# A nanobody against an aspartate/homoserine dehydrogenase domain

The starting design is a nanobody that lies across two helical stretches of its target, an aspartate/homoserine dehydrogenase NAD-binding domain-containing protein from Gammaproteobacteria. Every structure and binding outcome described here is a computational prediction, not a measurement.

Target sequence: MADDTVNGDIRVALVGLGEIGELFAEMLLEQTQVKNAPVKIVAVADRHLDSPIALGFAQNNIPVFEDALDLVDLGDKVDIIFNLTENPSVDVSMNLRLMKNKNRHTVIVPVMVAKLLQVFFAD

Starting nanobody: QVQLVESGGGLVQAGGSLRLSCAASGFTEFDNVMAWYRQAPGKEREWVAAITKKGGETKYADSVKGRFTISRDNAKNTVYLQMNSLKPEDTAVYYCYVFEFRRYWGQGTQVTVSA

Here is the predicted structure of the unmutated complex.
Amino acid sequence: MADDTVNGDIRVALVGLGEIGELFAEMLLEQTQVKNAPVKIVAVADRHLDSPIALGFAQNNIPVFEDALDLVDLGDKVDIIFNLTENPSVDVSMNLRLMKNKNRHTVIVPVMVAKLLQVFFAD
Amino acid sequence: QVQLVESGGGLVQAGGSLRLSCAASGFTEFDNVMAWYRQAPGKEREWVAAITKKGGETKYADSVKGRFTISRDNAKNTVYLQMNSLKPEDTAVYYCYVFEFRRYWGQGTQVTVSA
């Protein structure tokens, strides 16, 4: 059966702009800019709103939230939320919020999957 | 590919001033953020100040507010850090940092503040 999920940009959000999050964001942006991959970052969450990377996202019209649950509350406008923290309680909290909101579309991805993706895209 | 060249470090007496510069090249159309970080011996690297390209918005770590001023000259792609009222605890290697979809770091410039 054909899957229509690839007819538009895949809308991703990122939680955590620490060391892992910065590397993942760099990788993702290179894939979208170099290969015209149909992916875009639509929002990020990080506790340090004054950090240079958070300011960079904000000045380029990508909203930055302090609370990861604000990403979940964007609803089905977000396809994938990457948890780029090393805190699994963030996964639990976001999944519980998805269930409360009855959102069956958005996928929460744990940090180990993001690390695996970095391996595949490293050259 | 962004290249960063730092200057302005040195030895200064407590209460004195220094001005750091970092010239950057190789930018694209993305609005970048330029910043300074520092690392004292035996400590983790810490953020000091940041400035956006668009609008020139500045942010400072609490430890330097009122003493340090970050500025940039977009025509020269150069960021400055004016450090006033220096204290011995400001002694560190100061790193220029640019975010433009990738992180770019300078090699660092030593600032030593003697009592």

Residues are numbered sequentially along each chain, without an antibody numbering scheme. The binder's Val33, Ala35, Tyr37, Trp47 and Tyr97 gather around the target's Pro52. Backbone groups in the binding loops CDR1 and CDR2 hydrogen-bond to the target's Gln59, and binder Lys59 pairs with target Asp50. The third loop, CDR3, reaches the other helix, where its Arg102 and Arg103 meet the target's acidic Glu22, Glu26 and Glu30.

Each mutant is made from, and compared with, the best design so far, called the working design.

## The proline pocket and the surrounding loops

What does Ala35Leu, at the end of CDR1, do? It lowers predicted affinity. The small methyl group of Ala35 rests against the target's Pro52, and with leucine there the complex cannot be modelled reliably. The pocket probably lacks room for the longer side chain.

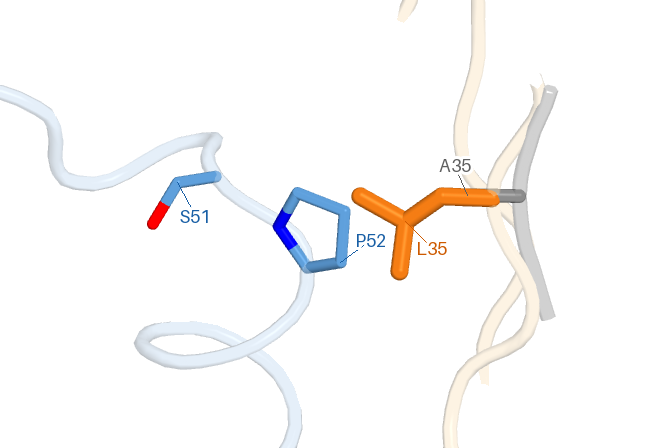
Ala35Leu laid onto the earlier design's pose near target Ser51 and Pro52, with the old side chain gray, the new one orange and target residues blue. Throughout, dashed lines are the polar contacts of just the one model drawn; the text follows the consensus of the predictions, so the two can differ.

How does Ala50Val + Lys53Arg + Arg103Lys fare? This mutant is a poorer predicted binder. Ala50 only grazes the target's Pro52 and Leu55, Lys53 bonds to target Gln59 through its backbone, and Arg103 forms salt bridges with target Glu22 and Glu26. Each replacement looks conservative, yet together they leave no dependable pose, and the loss cannot be assigned to any one.

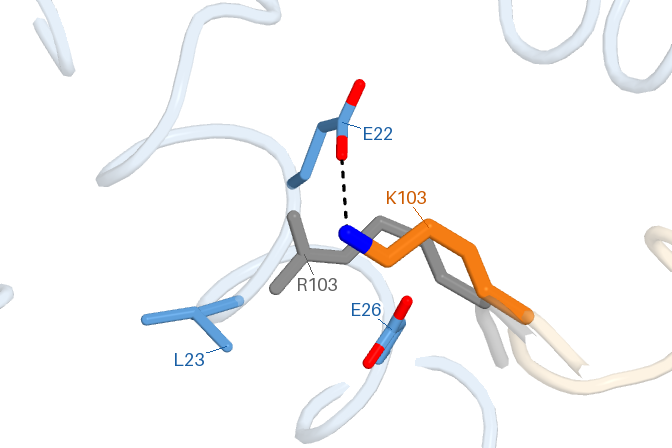
Arg103Lys beside target Glu22, Leu23 and Glu26.

What if position 35 shrinks, as in Ala35Gly? Predicted affinity is lower, and the binder's placement becomes uncertain. Glycine removes the methyl that touches the target's Pro52 and makes the backbone more flexible. Taken with leucine, this suggests a space that needs filling, but only by something small.

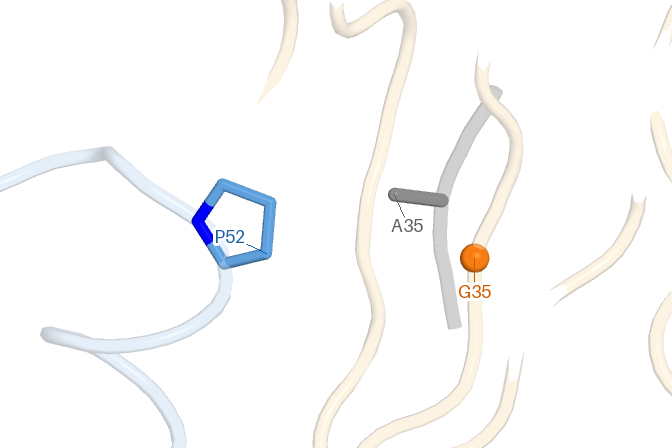
Ala35Gly next to target Pro52.

What comes of Thr52Asn + Arg103Tyr, in CDR2 and CDR3? The pair makes a poorer predicted binder. Thr52 lies against the target's Gln59, while Arg103 offers positive charge to target Glu22 and Glu26. Tyrosine cannot form those salt bridges, but without a trustworthy pose or separate mutants, that explanation stays tentative.

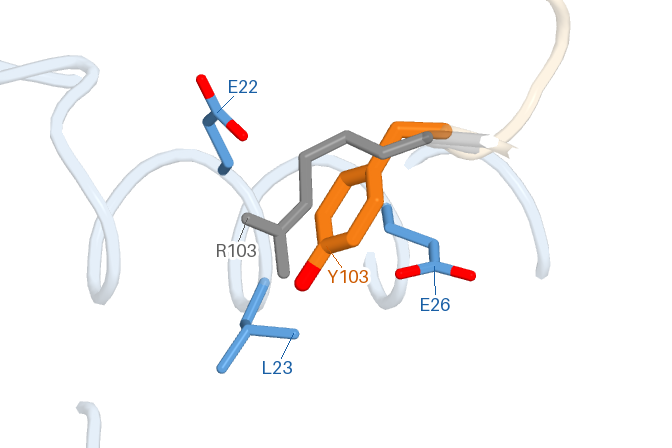
Arg103Tyr with target Glu22, Leu23 and Glu26.

## CDR3 and the CDR2 turn

What happens with Phe99Trp + Phe101Asn in CDR3? Predicted affinity is much higher, and this becomes the working design. Phe99 touches the target's Ile53 and Gly56, whereas the larger tryptophan spans target Ile53 and Glu26, linking the two helices. Asn101 keeps phenylalanine's contact with target Leu29 and turns a simple contact with target Gln33 into a hydrogen bond.

Elsewhere, binder Tyr97 gains a hydrogen bond to target Glu22, and binder Arg103 a salt bridge to target Glu19. CDR1 gives up some contact with the target's Gln59 and Asn60. A broader ring and a polar neighbour appear to suit this mixed surface, though their contributions cannot be separated.

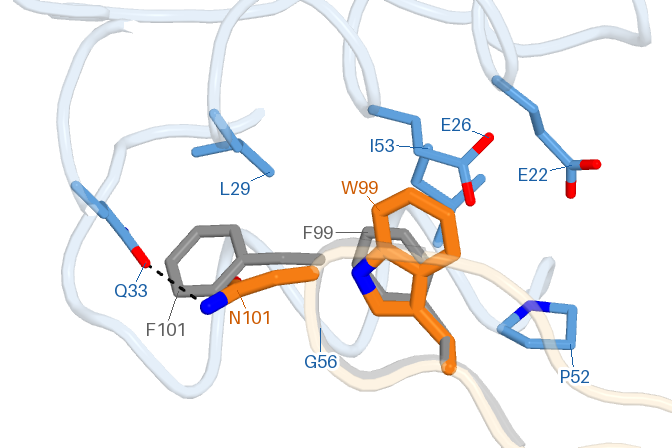
Phe99Trp + Phe101Asn among target Glu22, Glu26, Leu29, Gln33, Pro52, Ile53 and Gly56.

Does Gly55Asp in CDR2 make a difference? It gives a better predicted binder and is carried forward. Neither glycine nor aspartate holds a lasting contact with the target, so contacts do not explain the gain. An effect on the loop's shape is one possibility.

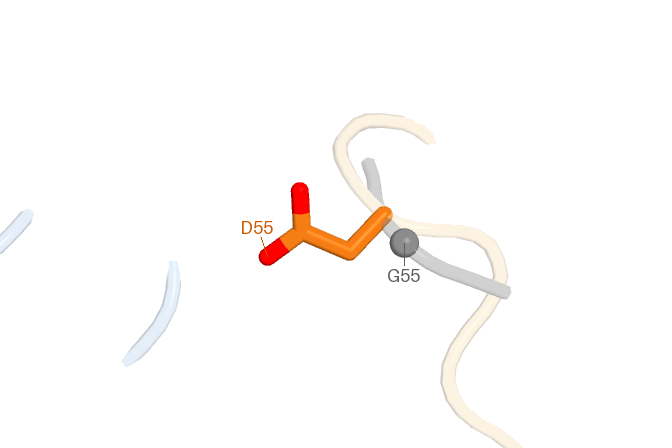
Gly55Asp, with no target residue close enough to be drawn.

Where does Thr52Tyr + Trp99Tyr lead? Predicted affinity falls sharply, and no reliable pose emerges. In the working design, Thr52 just brushes the target's Leu55 and Gln59, and Trp99 spans target Glu26 and Ile53. Tyrosine may be too bulky at the first position, too narrow at the second, or both.

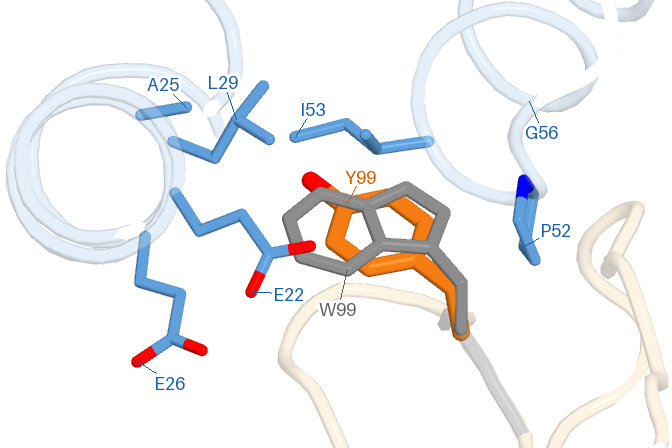
Trp99Tyr laid onto the earlier design's pose, with target Glu22, Ala25, Glu26, Leu29, Pro52, Ile53 and Gly56.

## Tyr97 and CDR1

What is the effect of Ala35Gly + Tyr97Trp? The result is a far poorer predicted binder, with no settled position on the target. Both original residues touch the target's Pro52, and Tyr97 also hydrogen-bonds to target Glu22. A larger ring evidently does not compensate for the missing methyl. Since Ala35Gly is already unfavorable alone in the starting design, tryptophan's share is unclear.

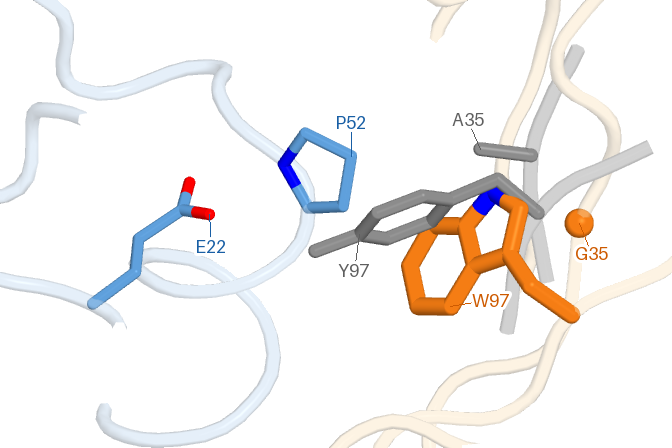
Tyr97Trp + Ala35Gly near target Glu22 and Pro52.

And Asn32Phe + Tyr97Glu? Predicted affinity is much lower, and the complex is too uncertain to read. Asn32 bonds to the target's Gln59 through its backbone, which a different side chain could in principle preserve. Glutamate at 97, however, removes the ring beside target Pro52 and brings negative charge toward target Glu22. Repulsion is plausible, although either replacement could be responsible.

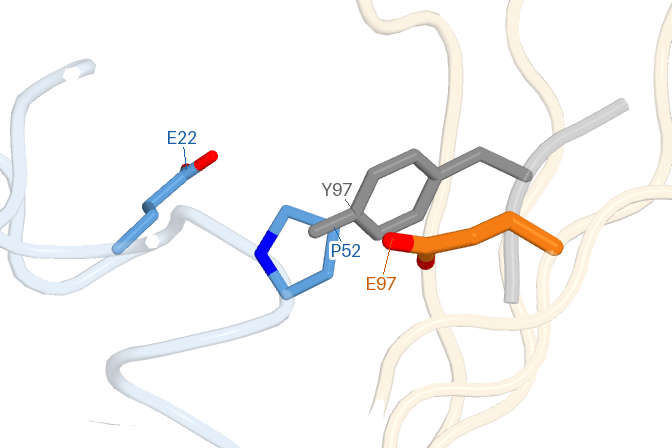
Tyr97Glu with target Glu22 and Pro52.

What follows from Val33Ala + Tyr97Phe + Arg103Tyr? This is a poorer predicted binder, and its pose shifts. Val33 touches the target's Pro52 and Leu55, but alanine only skims target Gln59. Phe97 contacts target Pro52 and Ile53 and lacks the hydroxyl that bonds to target Glu22. Tyr103 trades arginine's salt bridge with Glu22 for hydrogen bonds to the target backbone at Glu22 and Glu26, and lies against target Ala25, Glu26, Leu29 and Ile53.

Meanwhile, binder Asn32 and Lys53 lose their backbone bonds to target Gln59. The new contacts apparently do not repay the loss of the old ones.

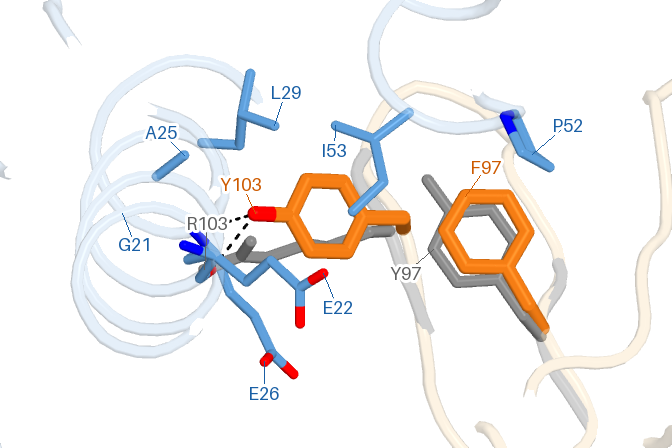
Arg103Tyr + Tyr97Phe, the old binder laid onto the new pose, with target Gly21, Glu22, Ala25, Glu26, Leu29, Pro52 and Ile53.

How does Glu29Ser in the binder's CDR1 compare? Its predicted affinity is lower. Neither side chain keeps in touch with the target, but CDR3 changes: Tyr97 loses its bond to target Glu22, Asn101 leaves target Leu29, and Trp99 exchanges target Glu26 for Leu29 and Gly56. These shifts may account for the decline, though how the replacement causes them is unclear.

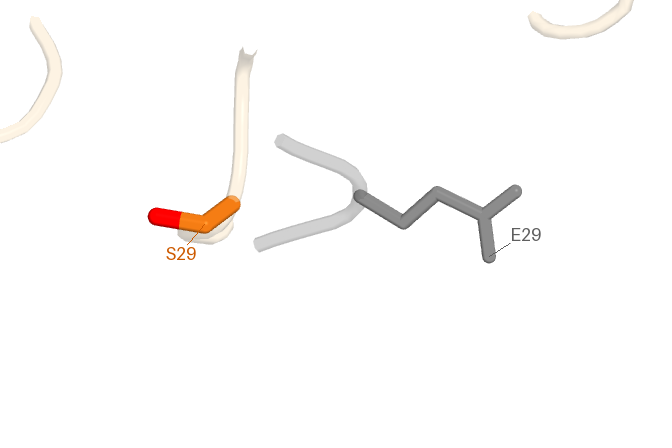
Glu29Ser, the old binder laid onto the new pose, with no target residue near enough to be drawn.

## The acidic helix and the proline pocket

What does Arg102Thr in CDR3 bring? It yields a poorer predicted binder. Arg102 lies against the target's Glu26, and threonine keeps that contact while adding a hydrogen bond. The extra bond may be worth less than a positive charge near this acidic helix.

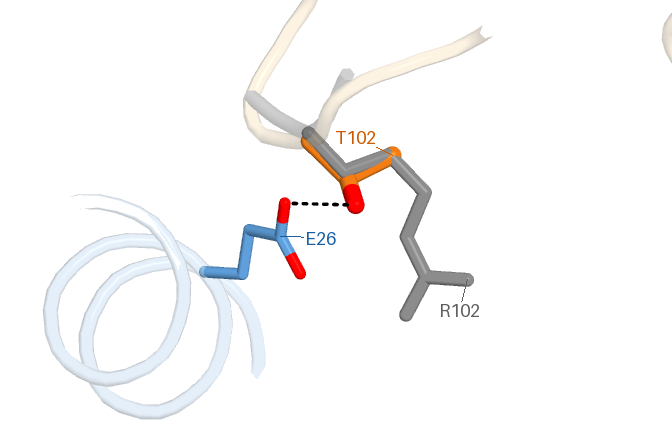
Arg102Thr beside target Glu26.

What about an aromatic ring there, with Arg102Phe? Predicted affinity is lower here too. Phenylalanine still touches the target's Glu26, so contacts alone do not explain the drop. A small polar residue and a large nonpolar one both fall short, which points to arginine's charge as the useful feature.

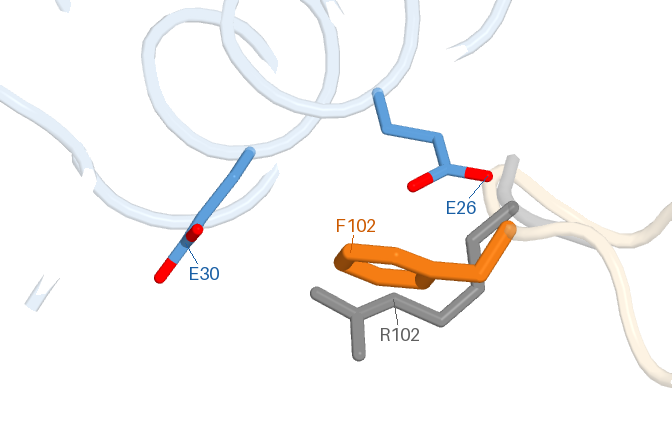
Arg102Phe with target Glu26 and Glu30.

Back in CDR1, how does Ala35Ile turn out? It is a much poorer predicted binder and has no credible pose. Isoleucine branches close to the backbone and probably crowds the spot where alanine meets the target's Pro52. Leucine, glycine and isoleucine together argue for a close fit by size.

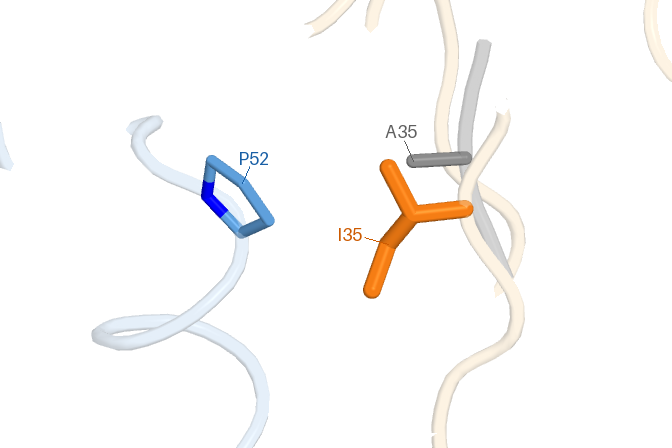
Ala35Ile next to target Pro52.

## Around the target's Gln59 and along CDR3

What does Lys53Ser + Glu100Asp do? Predicted affinity is higher, and both replacements enter the working design. Lys53 bonds to the target's Gln59 only through its backbone; serine keeps that bond and adds one from its short side chain. Position 100 has no persistent target contact before or after. Binder Trp99 also picks up target Leu29, while binder Asp31 loosens from target Gln59. The serine bond is the most visible explanation, but it is not tested alone.

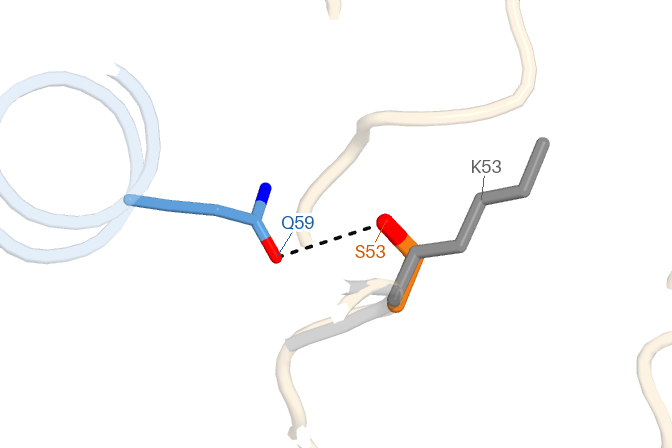
Lys53Ser beside target Gln59.

How does Thr28Leu + Asp31Asn + Glu57Ile perform? It is a better predicted binder and becomes the working design. Asp31 makes only glancing contact with the target's Gln59, whereas asparagine settles against it and hydrogen-bonds to target Asn60. An amide can both donate and accept hydrogen bonds, which may suit these amide partners. Positions 28 and 57 form no stable target contacts in either version, though they could contribute indirectly.

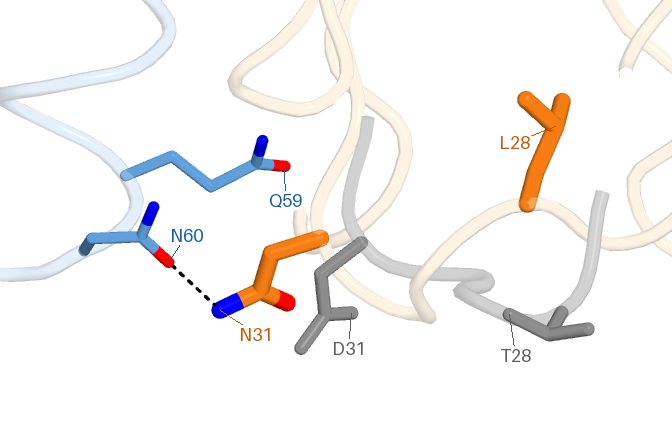
Asp31Asn + Thr28Leu with target Gln59 and Asn60.

What results from Asn32Tyr + Trp99Phe + Arg103Lys? Predicted affinity is far lower. Tyr32 preserves the backbone bond to the target's Gln59. Phe99 retains target Leu29 and Ile53 but loses tryptophan's reach to target Ala25 and Glu26. Lys103 keeps the salt bridge to target Glu22 and the backbone bond to Glu26, yet gives up the Glu26 salt bridge and the contact with target Leu23.

CDR2 loosens as well, with Ser53 losing its side-chain bond to target Gln59. Keeping a residue aromatic or positive does not guarantee the same reach, although no single replacement can be blamed here.

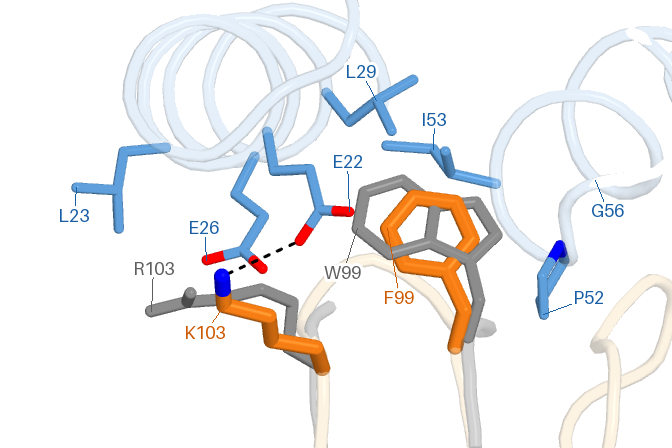
Trp99Phe + Arg103Lys among target Glu22, Leu23, Glu26, Leu29, Pro52, Ile53 and Gly56.

And what of Asn31Ser + Arg102Pro + Arg103Tyr? This mutant is a far poorer predicted binder, and its pose cannot be trusted. It replaces the amide that meets the target's Gln59 and Asn60, along with both arginines facing target Glu26. Proline also constrains the backbone and may distort CDR3. Any of these could contribute.

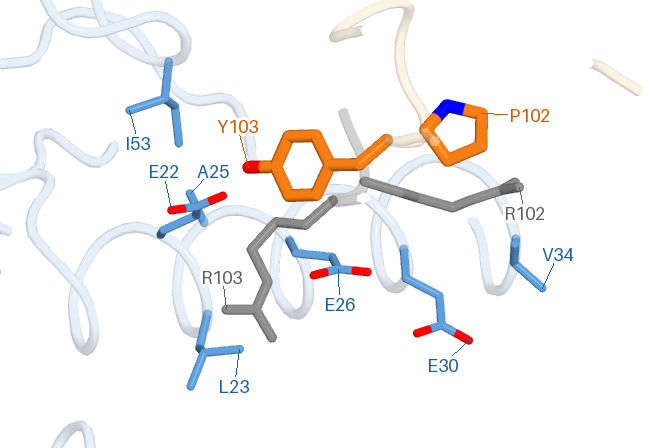
Arg103Tyr + Arg102Pro with target Glu22, Leu23, Ala25, Glu26, Glu30, Val34 and Ile53.

## What this target wants from a binder

The best design overall carries Thr28Leu + Asp31Asn + Lys53Ser + Gly55Asp + Glu57Ile + Phe99Trp + Glu100Asp + Phe101Asn. Its predicted affinity is much higher than the starting design's, and its interface is modelled with confidence.

Final nanobody: QVQLVESGGGLVQAGGSLRLSCAASGFLEFNNVMAWYRQAPGKEREWVAAITSKDGITKYADSVKGRFTISRDNAKNTVYLQMNSLKPEDTAVYYCYVWDNRRYWGQGTQVTVSA

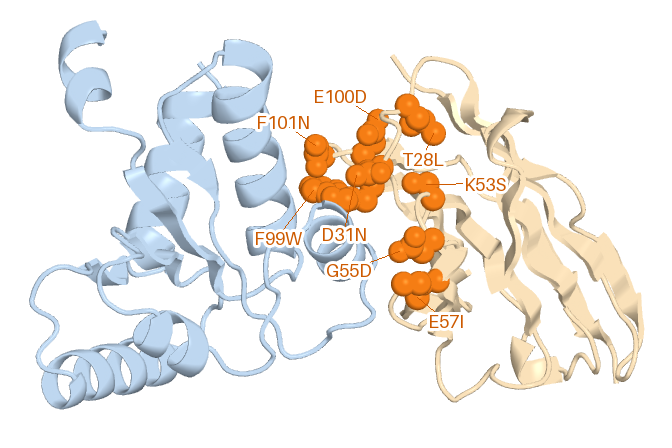
The whole final complex, with the target pale blue, the binder pale orange and side chains that differ from the start shown as orange spheres.

Around the target's Pro52, the predictions favor a snug pocket: alanine at binder position 35, surrounded by Val33, Tyr37, Trp47 and Tyr97, whose hydroxyl also reaches target Glu22. Nearby, binder Lys59 pairs with target Asp50, though it is never varied.

Along the acidic helix, they favor arginine at binder positions 102 and 103, a broad Trp99 reaching across to target Ile53, and Asn101 beside target Leu29. At the target's Gln59 and Asn60, they favor small neutral polar residues, binder Asn31 and Ser53, supported by backbone bonds from both loops. The evidence is most direct for positions 35 and 102, since the others change only in combinations. Away from the contacts, binder Asp55 and Glu29 are also preferred, for reasons that remain unclear.

The predictions weigh against enlarging or removing the methyl at position 35, stripping positive charge from CDR3, and combinations that shrink Trp99 or replace Tyr97.